Antibody edits at the surface of a DUF1918 domain-containing protein

The target is a DUF1918 domain-containing protein, or possibly one domain of it: MEAVELKQTIQLAVGDTLVSATGSVYEITKLARVGRGIRVHYVTEAGHAGRFTAAPDAVTRVRRSGSLQAA

The starting binder is an antibody Fv: VH: EVTLKESGPALVKPTQTLTLTCTFSGFSLSTSVIDMGWIRQPPGKALEWLANIWSSGEKNYNPSLKNRLTISKDTSKNQVVLTMTNMDPVDTATYYCARVRRSRILVWGQGTMVTVSS VL: DIQMTQSPSSLSASVGDRVTITCLASEDIDDNLAWYQQKPGKAPKLLIYAASYLQSGVPSRFSGSGSGTDYTLTISSLQPEDFATYYCQQARSYPITFGGGTKVEIK

Backbone model:
């Protein structure tokens, strides 16, 4: 089972991995302030690149990086 | 501390199938969200990406290798395996396993040299 | 396939010099660019990801810049331990591809 933590969009960083409710994985490659929102650029395992804009306080699901630490 | 170690034959004859195993420590595929890949480097030449296997079980292969590649993982053994069929002298290279993200390669193994000759 | 062209293929510089290495992509890769350092007989090591983000533990004399198709790795003050070959890598689309490498020699 994949471990996730909840972050507001304003808390995201380049290199974070987003996980959708259906398990799709999006790696953040660029973040930009656009008006009152944040534009999030990403790439997927399937090879798609895309972007979306969300409110700074909108909640996202972020893969917990603890799996990179130690077993 | 996370380490990756490749193992397999140092010498393979043309047409044979190469099987390489990546064994890792410091984390577990059964308890961690780990994405892995393979990259090779012919002597004195540039790096070439071969395959990735994601924690979801999804896989991506370099299309230039025309279904010669199979990547799999065995979470109970902390292993990722690469199989490459129909080896040719041009496939002589150092083969690296790696811990990956979609955009970058985080950790590389030390590599294993595979020579393909008669 | 996205082709990555590095220049120069090799260079020699003195300790303390500013060194610039260029990577050109055959199409826009939207900052999906990583840089690696490889010392002789060793595996590569990640330096920069997403064009300009410094990997943890990498000295601040390394920096990345550029956009679109044109990207640059800069070493602001070359040190003796920076003798190595450097590779760029795009991750915009499959297959993942690397540049041909730039060998940096210390005079």
């Amino acid at each position: 089972m994949e471990a996730v933590e909840l972050k507001q969009t304003i808390q995201l960083a380049v290199g974070d991995t987003l996980v959708s409710a259906t398990g799709s994985v999006y790696e953040i490659t660029k973040l930009a302030r656009v008006g009152r929102g944040i534009r999030v650029h990403y790439v997927t395992e399937a090879g798609h690149a895309g972007r979306f804009t969300a409110a700074p306080d909108a909640v996202t699901r972020v893969r917990r990086s603890g799996s990179l630490q130690a077993a | 501390e996370v380490t990756l170690k490749e193992s397999g034959p140092a010498l393979v004859k043309p047409t044979q199938t190469l099987t390489l195993t990546c064994t890792f420590s410091g984390f577990s595929l059964s308890t961690s969200v780990i994405d892995m890949g393979w990259i090779r480097q012919p002597p004195g030449k540039a790096l070439e990406w071969l395959a990735n296997i994601w924690s979801s079980g999804e896989k991506n292969y370099n299309p230039s290798l025309k279904n010669r590649l199979t990547i799999s993982k065995d979470t109970s053994k902390n292993q990722v395996v690469l199989t490459m069929t129909n080896m040719d002298p041009v496939d002589t290279a150092t083969y690296y396993c790696a811990r990956v993200r979609r955009s970058r390669i985080l950790v590389w193994g030390q590599g294993t040299m595979v020579t393909v000759s008669s | 396939d996205i082709q990555m062209t590095q220049s120069p293929s090799s260079l020699s510089a003195s300790v303390g010099d500013r060194v610039t290495i260029t990577c050109l992509a055959s199409e826009d890769i939207d900052d999906n660019l990583a840089w690696y350092q490889q010392k002789p007989g060793k595996a590569p090591k990640l330096l920069i990801y997403a064009a300009s983000y410094l990997q943890s533990g990498v000295p601040s004399r390394f920096s990345g810049s550029g956009s679109g198709t044109d990207y640059t790795l800069t070493i602001s003050s070359l040190q003796p331990e920076d003798f190595a070959t450097y590779y760029c890598q795009q991750a915009r689309s499959y297959p993942i591809t690397f540049g041909g490498g730039t060998k940096v020699e210390i005079k």

The site lies mostly on target strands, where acidic E27 is joined by V43, T44, K30 and R63. Target loops supply V14 and another acid, E45, and a helix supplies L68. Binder residues are marked VH or VL, and numbering runs sequentially along each chain. All structures, and all verdicts on whether an edit helps, harms or maintains binding, come from computation rather than experiment. Each round edits the best design so far, called the parent sequence.

What comes of Y to T at VL position 53, in CDR-L2? Computed binding is about the same, and the parent sequence stays. The tyrosine ring rests against target V14, which threonine only grazes, so that contact seems to contribute little.

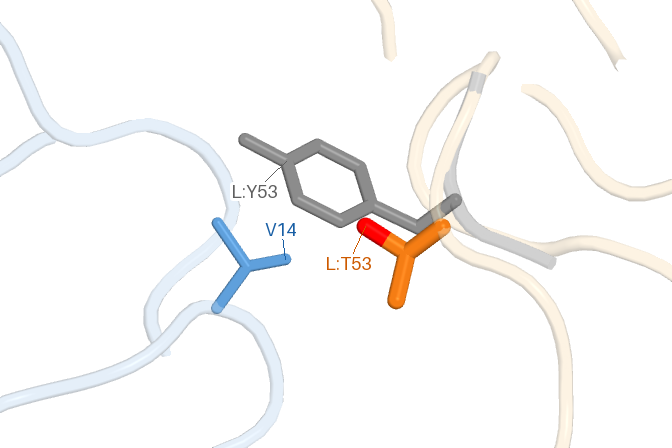
Y to T at VL position 53 with target V14, showing the old side chain in gray, the new in orange and the target in blue. The close-ups each come from a single predicted structure, whose polar contacts are dashed; the text counts only contacts that most of the models share.

How does S to Y at VH position 28, in CDR-H1, fare? It ranks worse and is dropped. Serine has no lasting contact with the target, and the tyrosine cannot be placed reliably, so the contacts leave the loss unexplained.

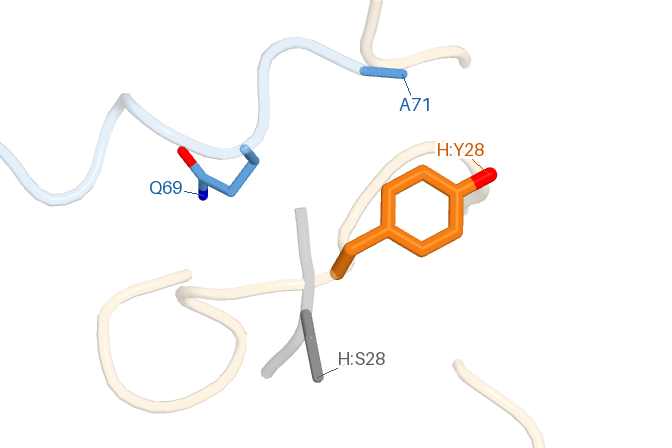
S to Y at VH position 28, with target Q69 and A71.

And R to V at VH position 99, at the start of CDR-H3? The ranking hardly moves, and arginine stays. It hydrogen-bonds to the backbone of target S67 and leans on target L68, whereas valine merely brushes L68. A modelled hydrogen bond can evidently go at little net cost.

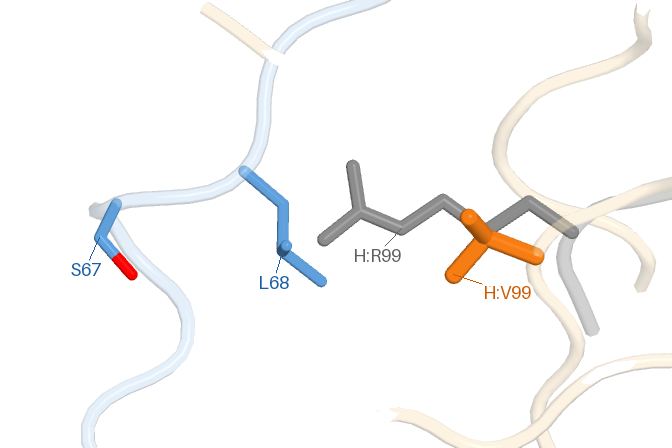
R to V at VH position 99, with target S67 and L68.

Further along CDR-H3, what does R to I at VH position 102 do? It is predicted to improve binding greatly and enters the parent sequence. Both residues hydrogen-bond through their backbone to target E27 and lie against target E27, V43 and T44. Isoleucine gives up a hydrogen bond to the T44 backbone but adds packing against target E45. A compact, branched hydrocarbon probably suits the valine and the nonpolar parts of its neighbours better than a long, charged side chain. Elsewhere, VH R99 loses its packing on target L68, and VH R101 no longer sits close to target R63, which may ease repulsion.

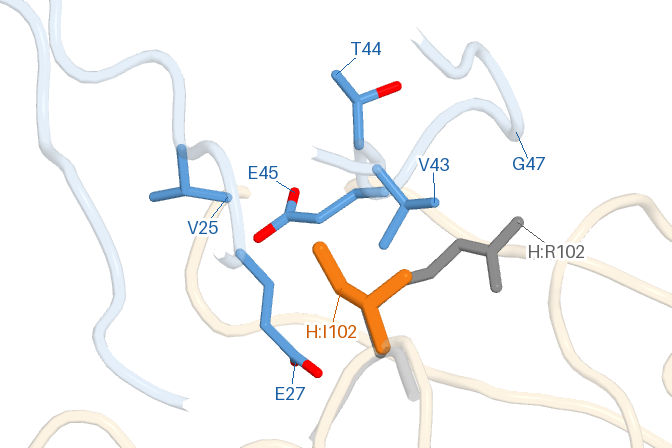
R to I at VH position 102, with target V25, E27, V43, T44, E45 and G47.

What about R to T next door, at VH position 101? Computed binding goes down, so the edit is discarded. Threonine forms a hydrogen bond to target E27, which arginine only skims, but VH F27 loses its contact with target L68. The local gain may be outweighed by that loss, or by removing a positive charge near an acid.

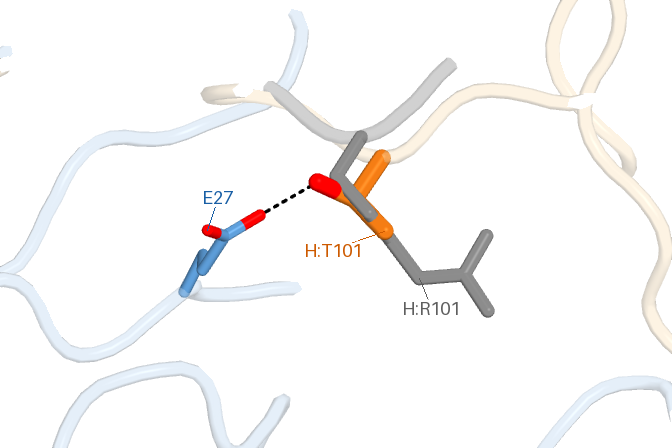
R to T at VH position 101, with target E27.

Where does I to K at VH position 102 rank? It ranks far worse, and isoleucine remains. Isoleucine fits against the patch around target V43, while lysine has no dependable modelled position. A flexible, charged side chain plausibly suits this patch poorly, in keeping with the result for arginine.

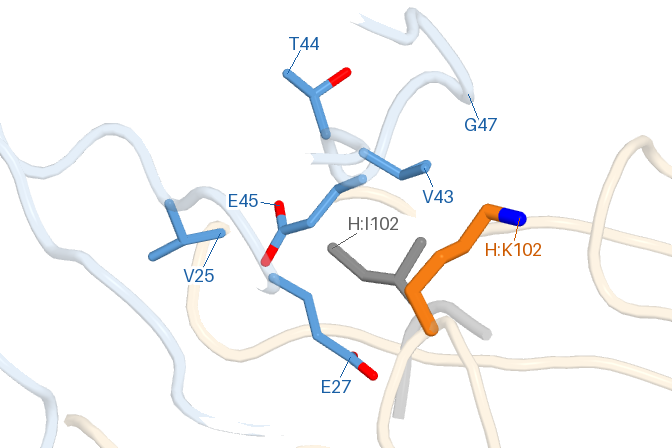
I to K at VH position 102, with target V25, E27, V43, T44, E45 and G47.

What if N to T at VH position 60, in CDR-H2, comes with R to L at VH position 101? The pair is predicted to impair binding severely and is not kept. Asparagine's hydrogen bond to the backbone of target E45 gives way to a faint touch, and VH S56 loses its own bond to E45. Leucine, like arginine, scarcely reaches target E27. The loosened hold on E45 is a plausible cause, but neither edit can be blamed alone.

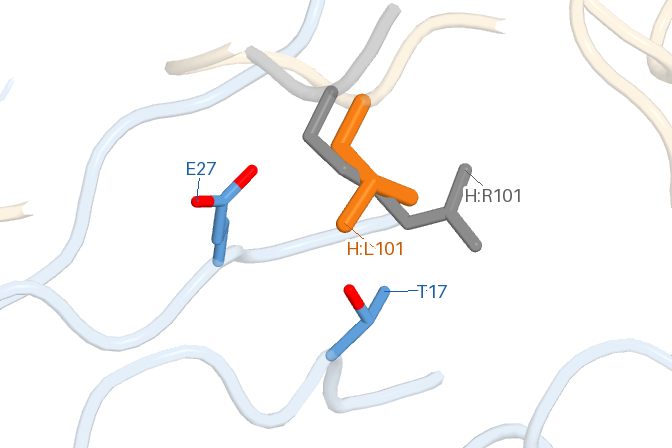
R to L at VH position 101, with target T17 and E27.

What follows from D to T at VL position 30, in CDR-L1, together with Y to S at VL position 49, in the framework? Computed binding goes down sharply, and the parent sequence stands. Aspartate forms a salt bridge with target K30 and a hydrogen bond to target H41, while tyrosine covers target V14. Neither replacement can be positioned with confidence. The loss of the charge, of the ring or of both could be responsible.

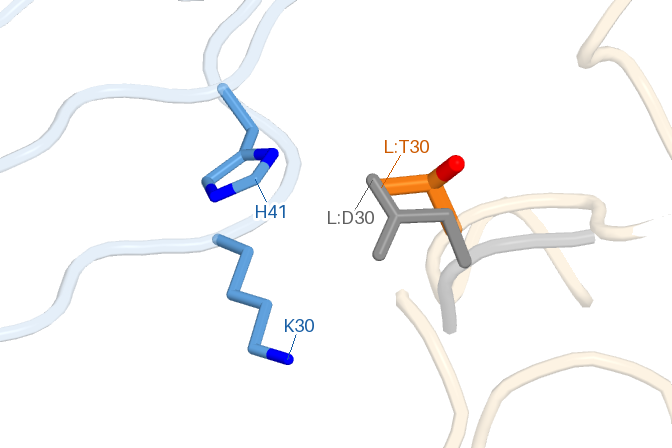
D to T at VL position 30, with target K30 and H41.

Back in CDR-H2, how does E to S at VH position 58 compare? It ranks better and is carried forward. Glutamate presses against target E45, putting acid beside acid, whereas the small, neutral serine hardly meets it. Less repulsion is a likely reason, though VH R99 also regains its packing against target L68.

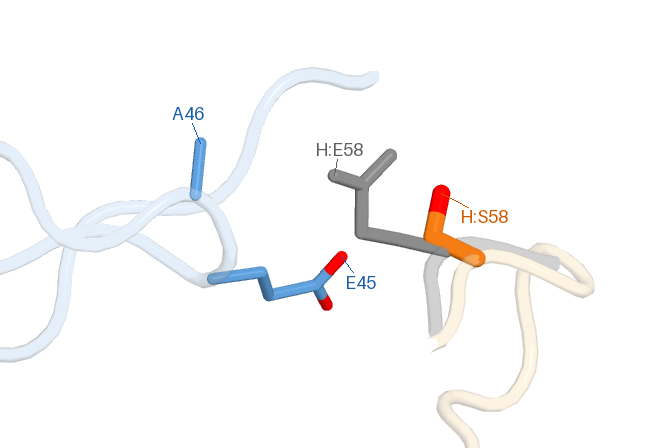
E to S at VH position 58, with target E45 and A46.

What is the effect of I to H at VH position 102? It is predicted to impair binding greatly and is set aside. The backbone hydrogen bond to target E27 survives, but of isoleucine's packing partners only target V43 remains. The flat, polar ring seems to fit poorly and unsettle the wider interface: VH N60 and VL D30 lose hydrogen bonds to target E45 and H41, VL R92 leaves target A49, and VH R101 again approaches the like charge of target R63.

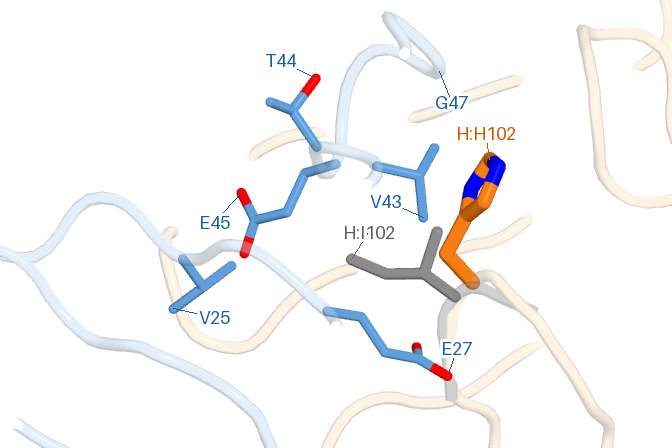
I to H at VH position 102, with target V25, E27, V43, T44, E45 and G47.

And I to W at VH position 102, paired with Y to S at VL position 49? This variant ranks far worse, and neither edit is retained. The old residues lie against the target's V43 patch and V14 respectively, but where the new ones sit is uncertain. Tryptophan may be too bulky, although its effect cannot be separated from losing the tyrosine.

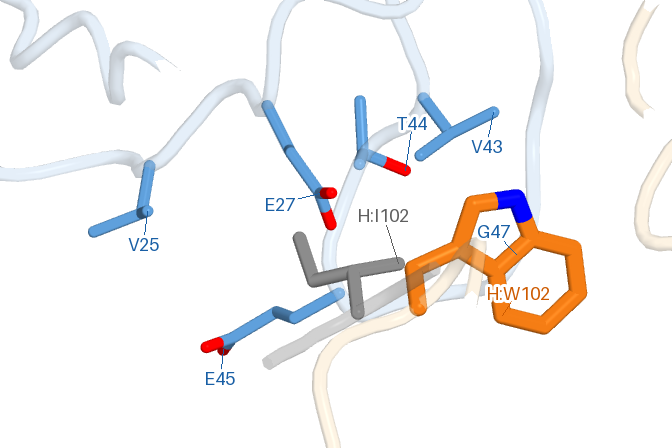
I to W at VH position 102, with target V25, E27, V43, T44, E45 and G47.

What happens with W to Y at VH position 54, in CDR-H2, plus R to N at VH position 101? Computed binding holds roughly level, leaving the parent sequence unchanged. Either aromatic ring rests on target E45, and asparagine meets target E27 more fully than arginine does. VH S58 gains a hydrogen bond to target E45 while VH R99 loses its packing against target L68, so gains and losses may cancel.

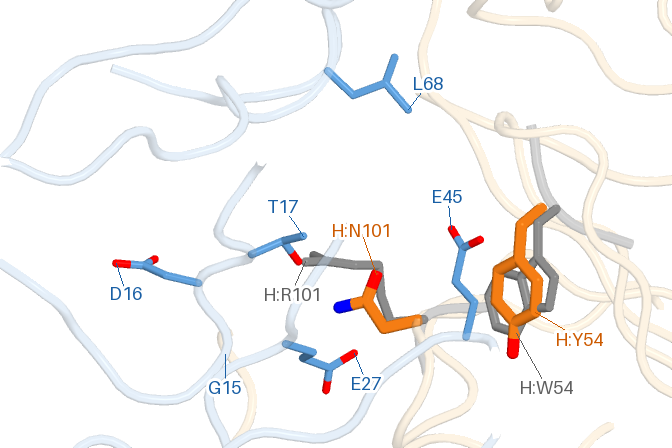
W to Y at VH position 54 and R to N at VH position 101, with target G15, D16, T17, E27, E45 and L68.

How about R to K at VH position 101 with Y to L at VL position 94, in CDR-L3? Computed binding goes up, and both edits join the parent sequence. Lysine hydrogen-bonds to target T17 and settles against target E27, both of which arginine only brushes. Leucine keeps tyrosine's packing on target A46 and G47 but gives up its contacts with target E45, including a hydrogen bond to the backbone. VL N32 also gains a hydrogen bond to target T29. Lysine's slimmer tip may fit better here, but the credit belongs to the pair.

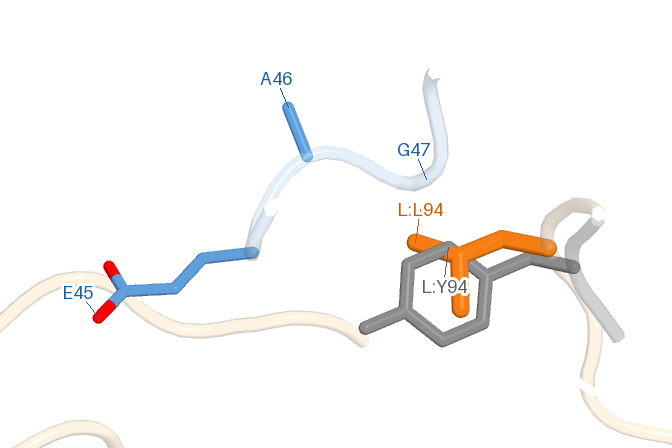
Y to L at VL position 94, with target E45, A46 and G47.

What should we expect from D to S at VH position 35, in CDR-H1? It ranks worse, so aspartate stays. Aspartate lies near the like charge of target E45, and serine makes no persistent target contact. Although that possible repulsion is gone, VH V33 loses its packing against target R63. Perhaps the aspartate helps hold its loop in shape.

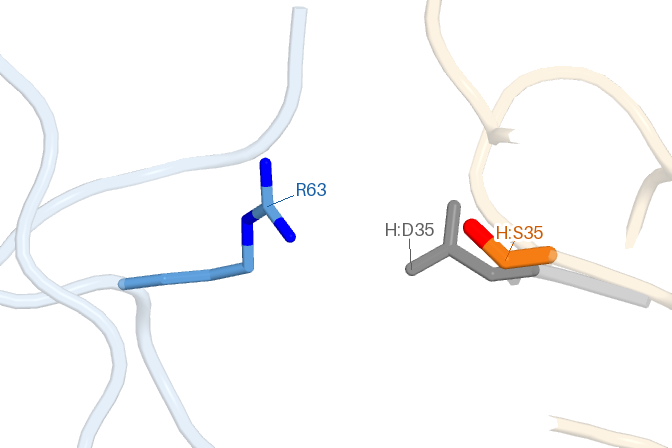
D to S at VH position 35, with target R63.

What does R to G at VH position 104, in CDR-H3, bring? Computed binding goes down steeply, and the edit is rejected. Glycine loses arginine's salt bridge with target E27 and offers no stable contact in return, while VH K101 loses its hydrogen bond to target T17. The charge pair probably anchors the loop, which glycine's flexibility may loosen further.

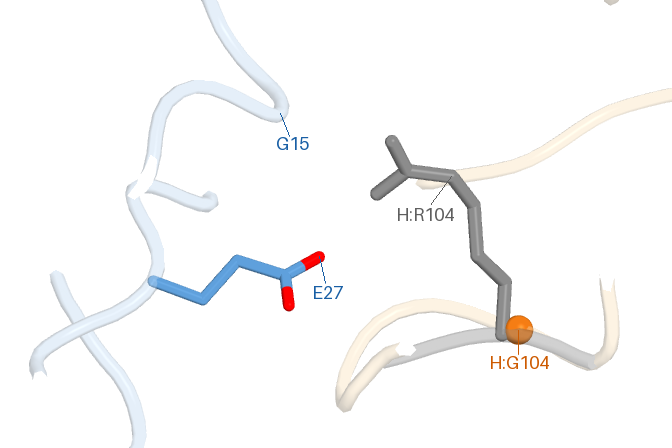
R to G at VH position 104, with target G15 and E27.

The best design from these rounds carries VH S58, VH K101, VH I102 and VL L94. It ranks far better than the start, and its interface is predicted with confidence: VH: EVTLKESGPALVKPTQTLTLTCTFSGFSLSTSVIDMGWIRQPPGKALEWLANIWSSGSKNYNPSLKNRLTISKDTSKNQVVLTMTNMDPVDTATYYCARVKISRILVWGQGTMVTVSS VL: DIQMTQSPSSLSASVGDRVTITCLASEDIDDNLAWYQQKPGKAPKLLIYAASYLQSGVPSRFSGSGSGTDYTLTISSLQPEDFATYYCQQARSLPITFGGGTKVEIK

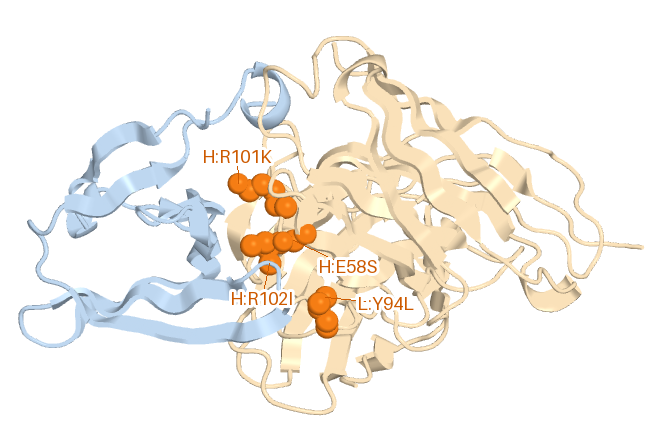
The whole final complex, with the target in pale blue, the binder in pale orange and the side chains that differ from the start as orange spheres.

So what does this target want from a binder? The predictions favor a CDR-H3 gathered around target E27, with isoleucine at VH position 102 covering the V43 patch, VH S103 supplying hydrogen bonds and arginine at VH position 104 forming a salt bridge. Lysine at VH position 101 and leucine at VL position 94 are favored as a pair. Around target E45, the preferred design has an aromatic ring at VH position 54, neutral hydrogen-bonding groups at VH positions 56 and 60, and a small, uncharged residue at VH position 58.

The predictions argue against charged residues or histidine at VH position 102, glycine at VH position 104, threonine at VH position 101 and tyrosine at VH position 28. They also support keeping VH D35, despite its nearness to a target acid. Keeping the acid at VL position 30 and the ring at VL position 49 looks prudent, though each is changed only alongside another edit.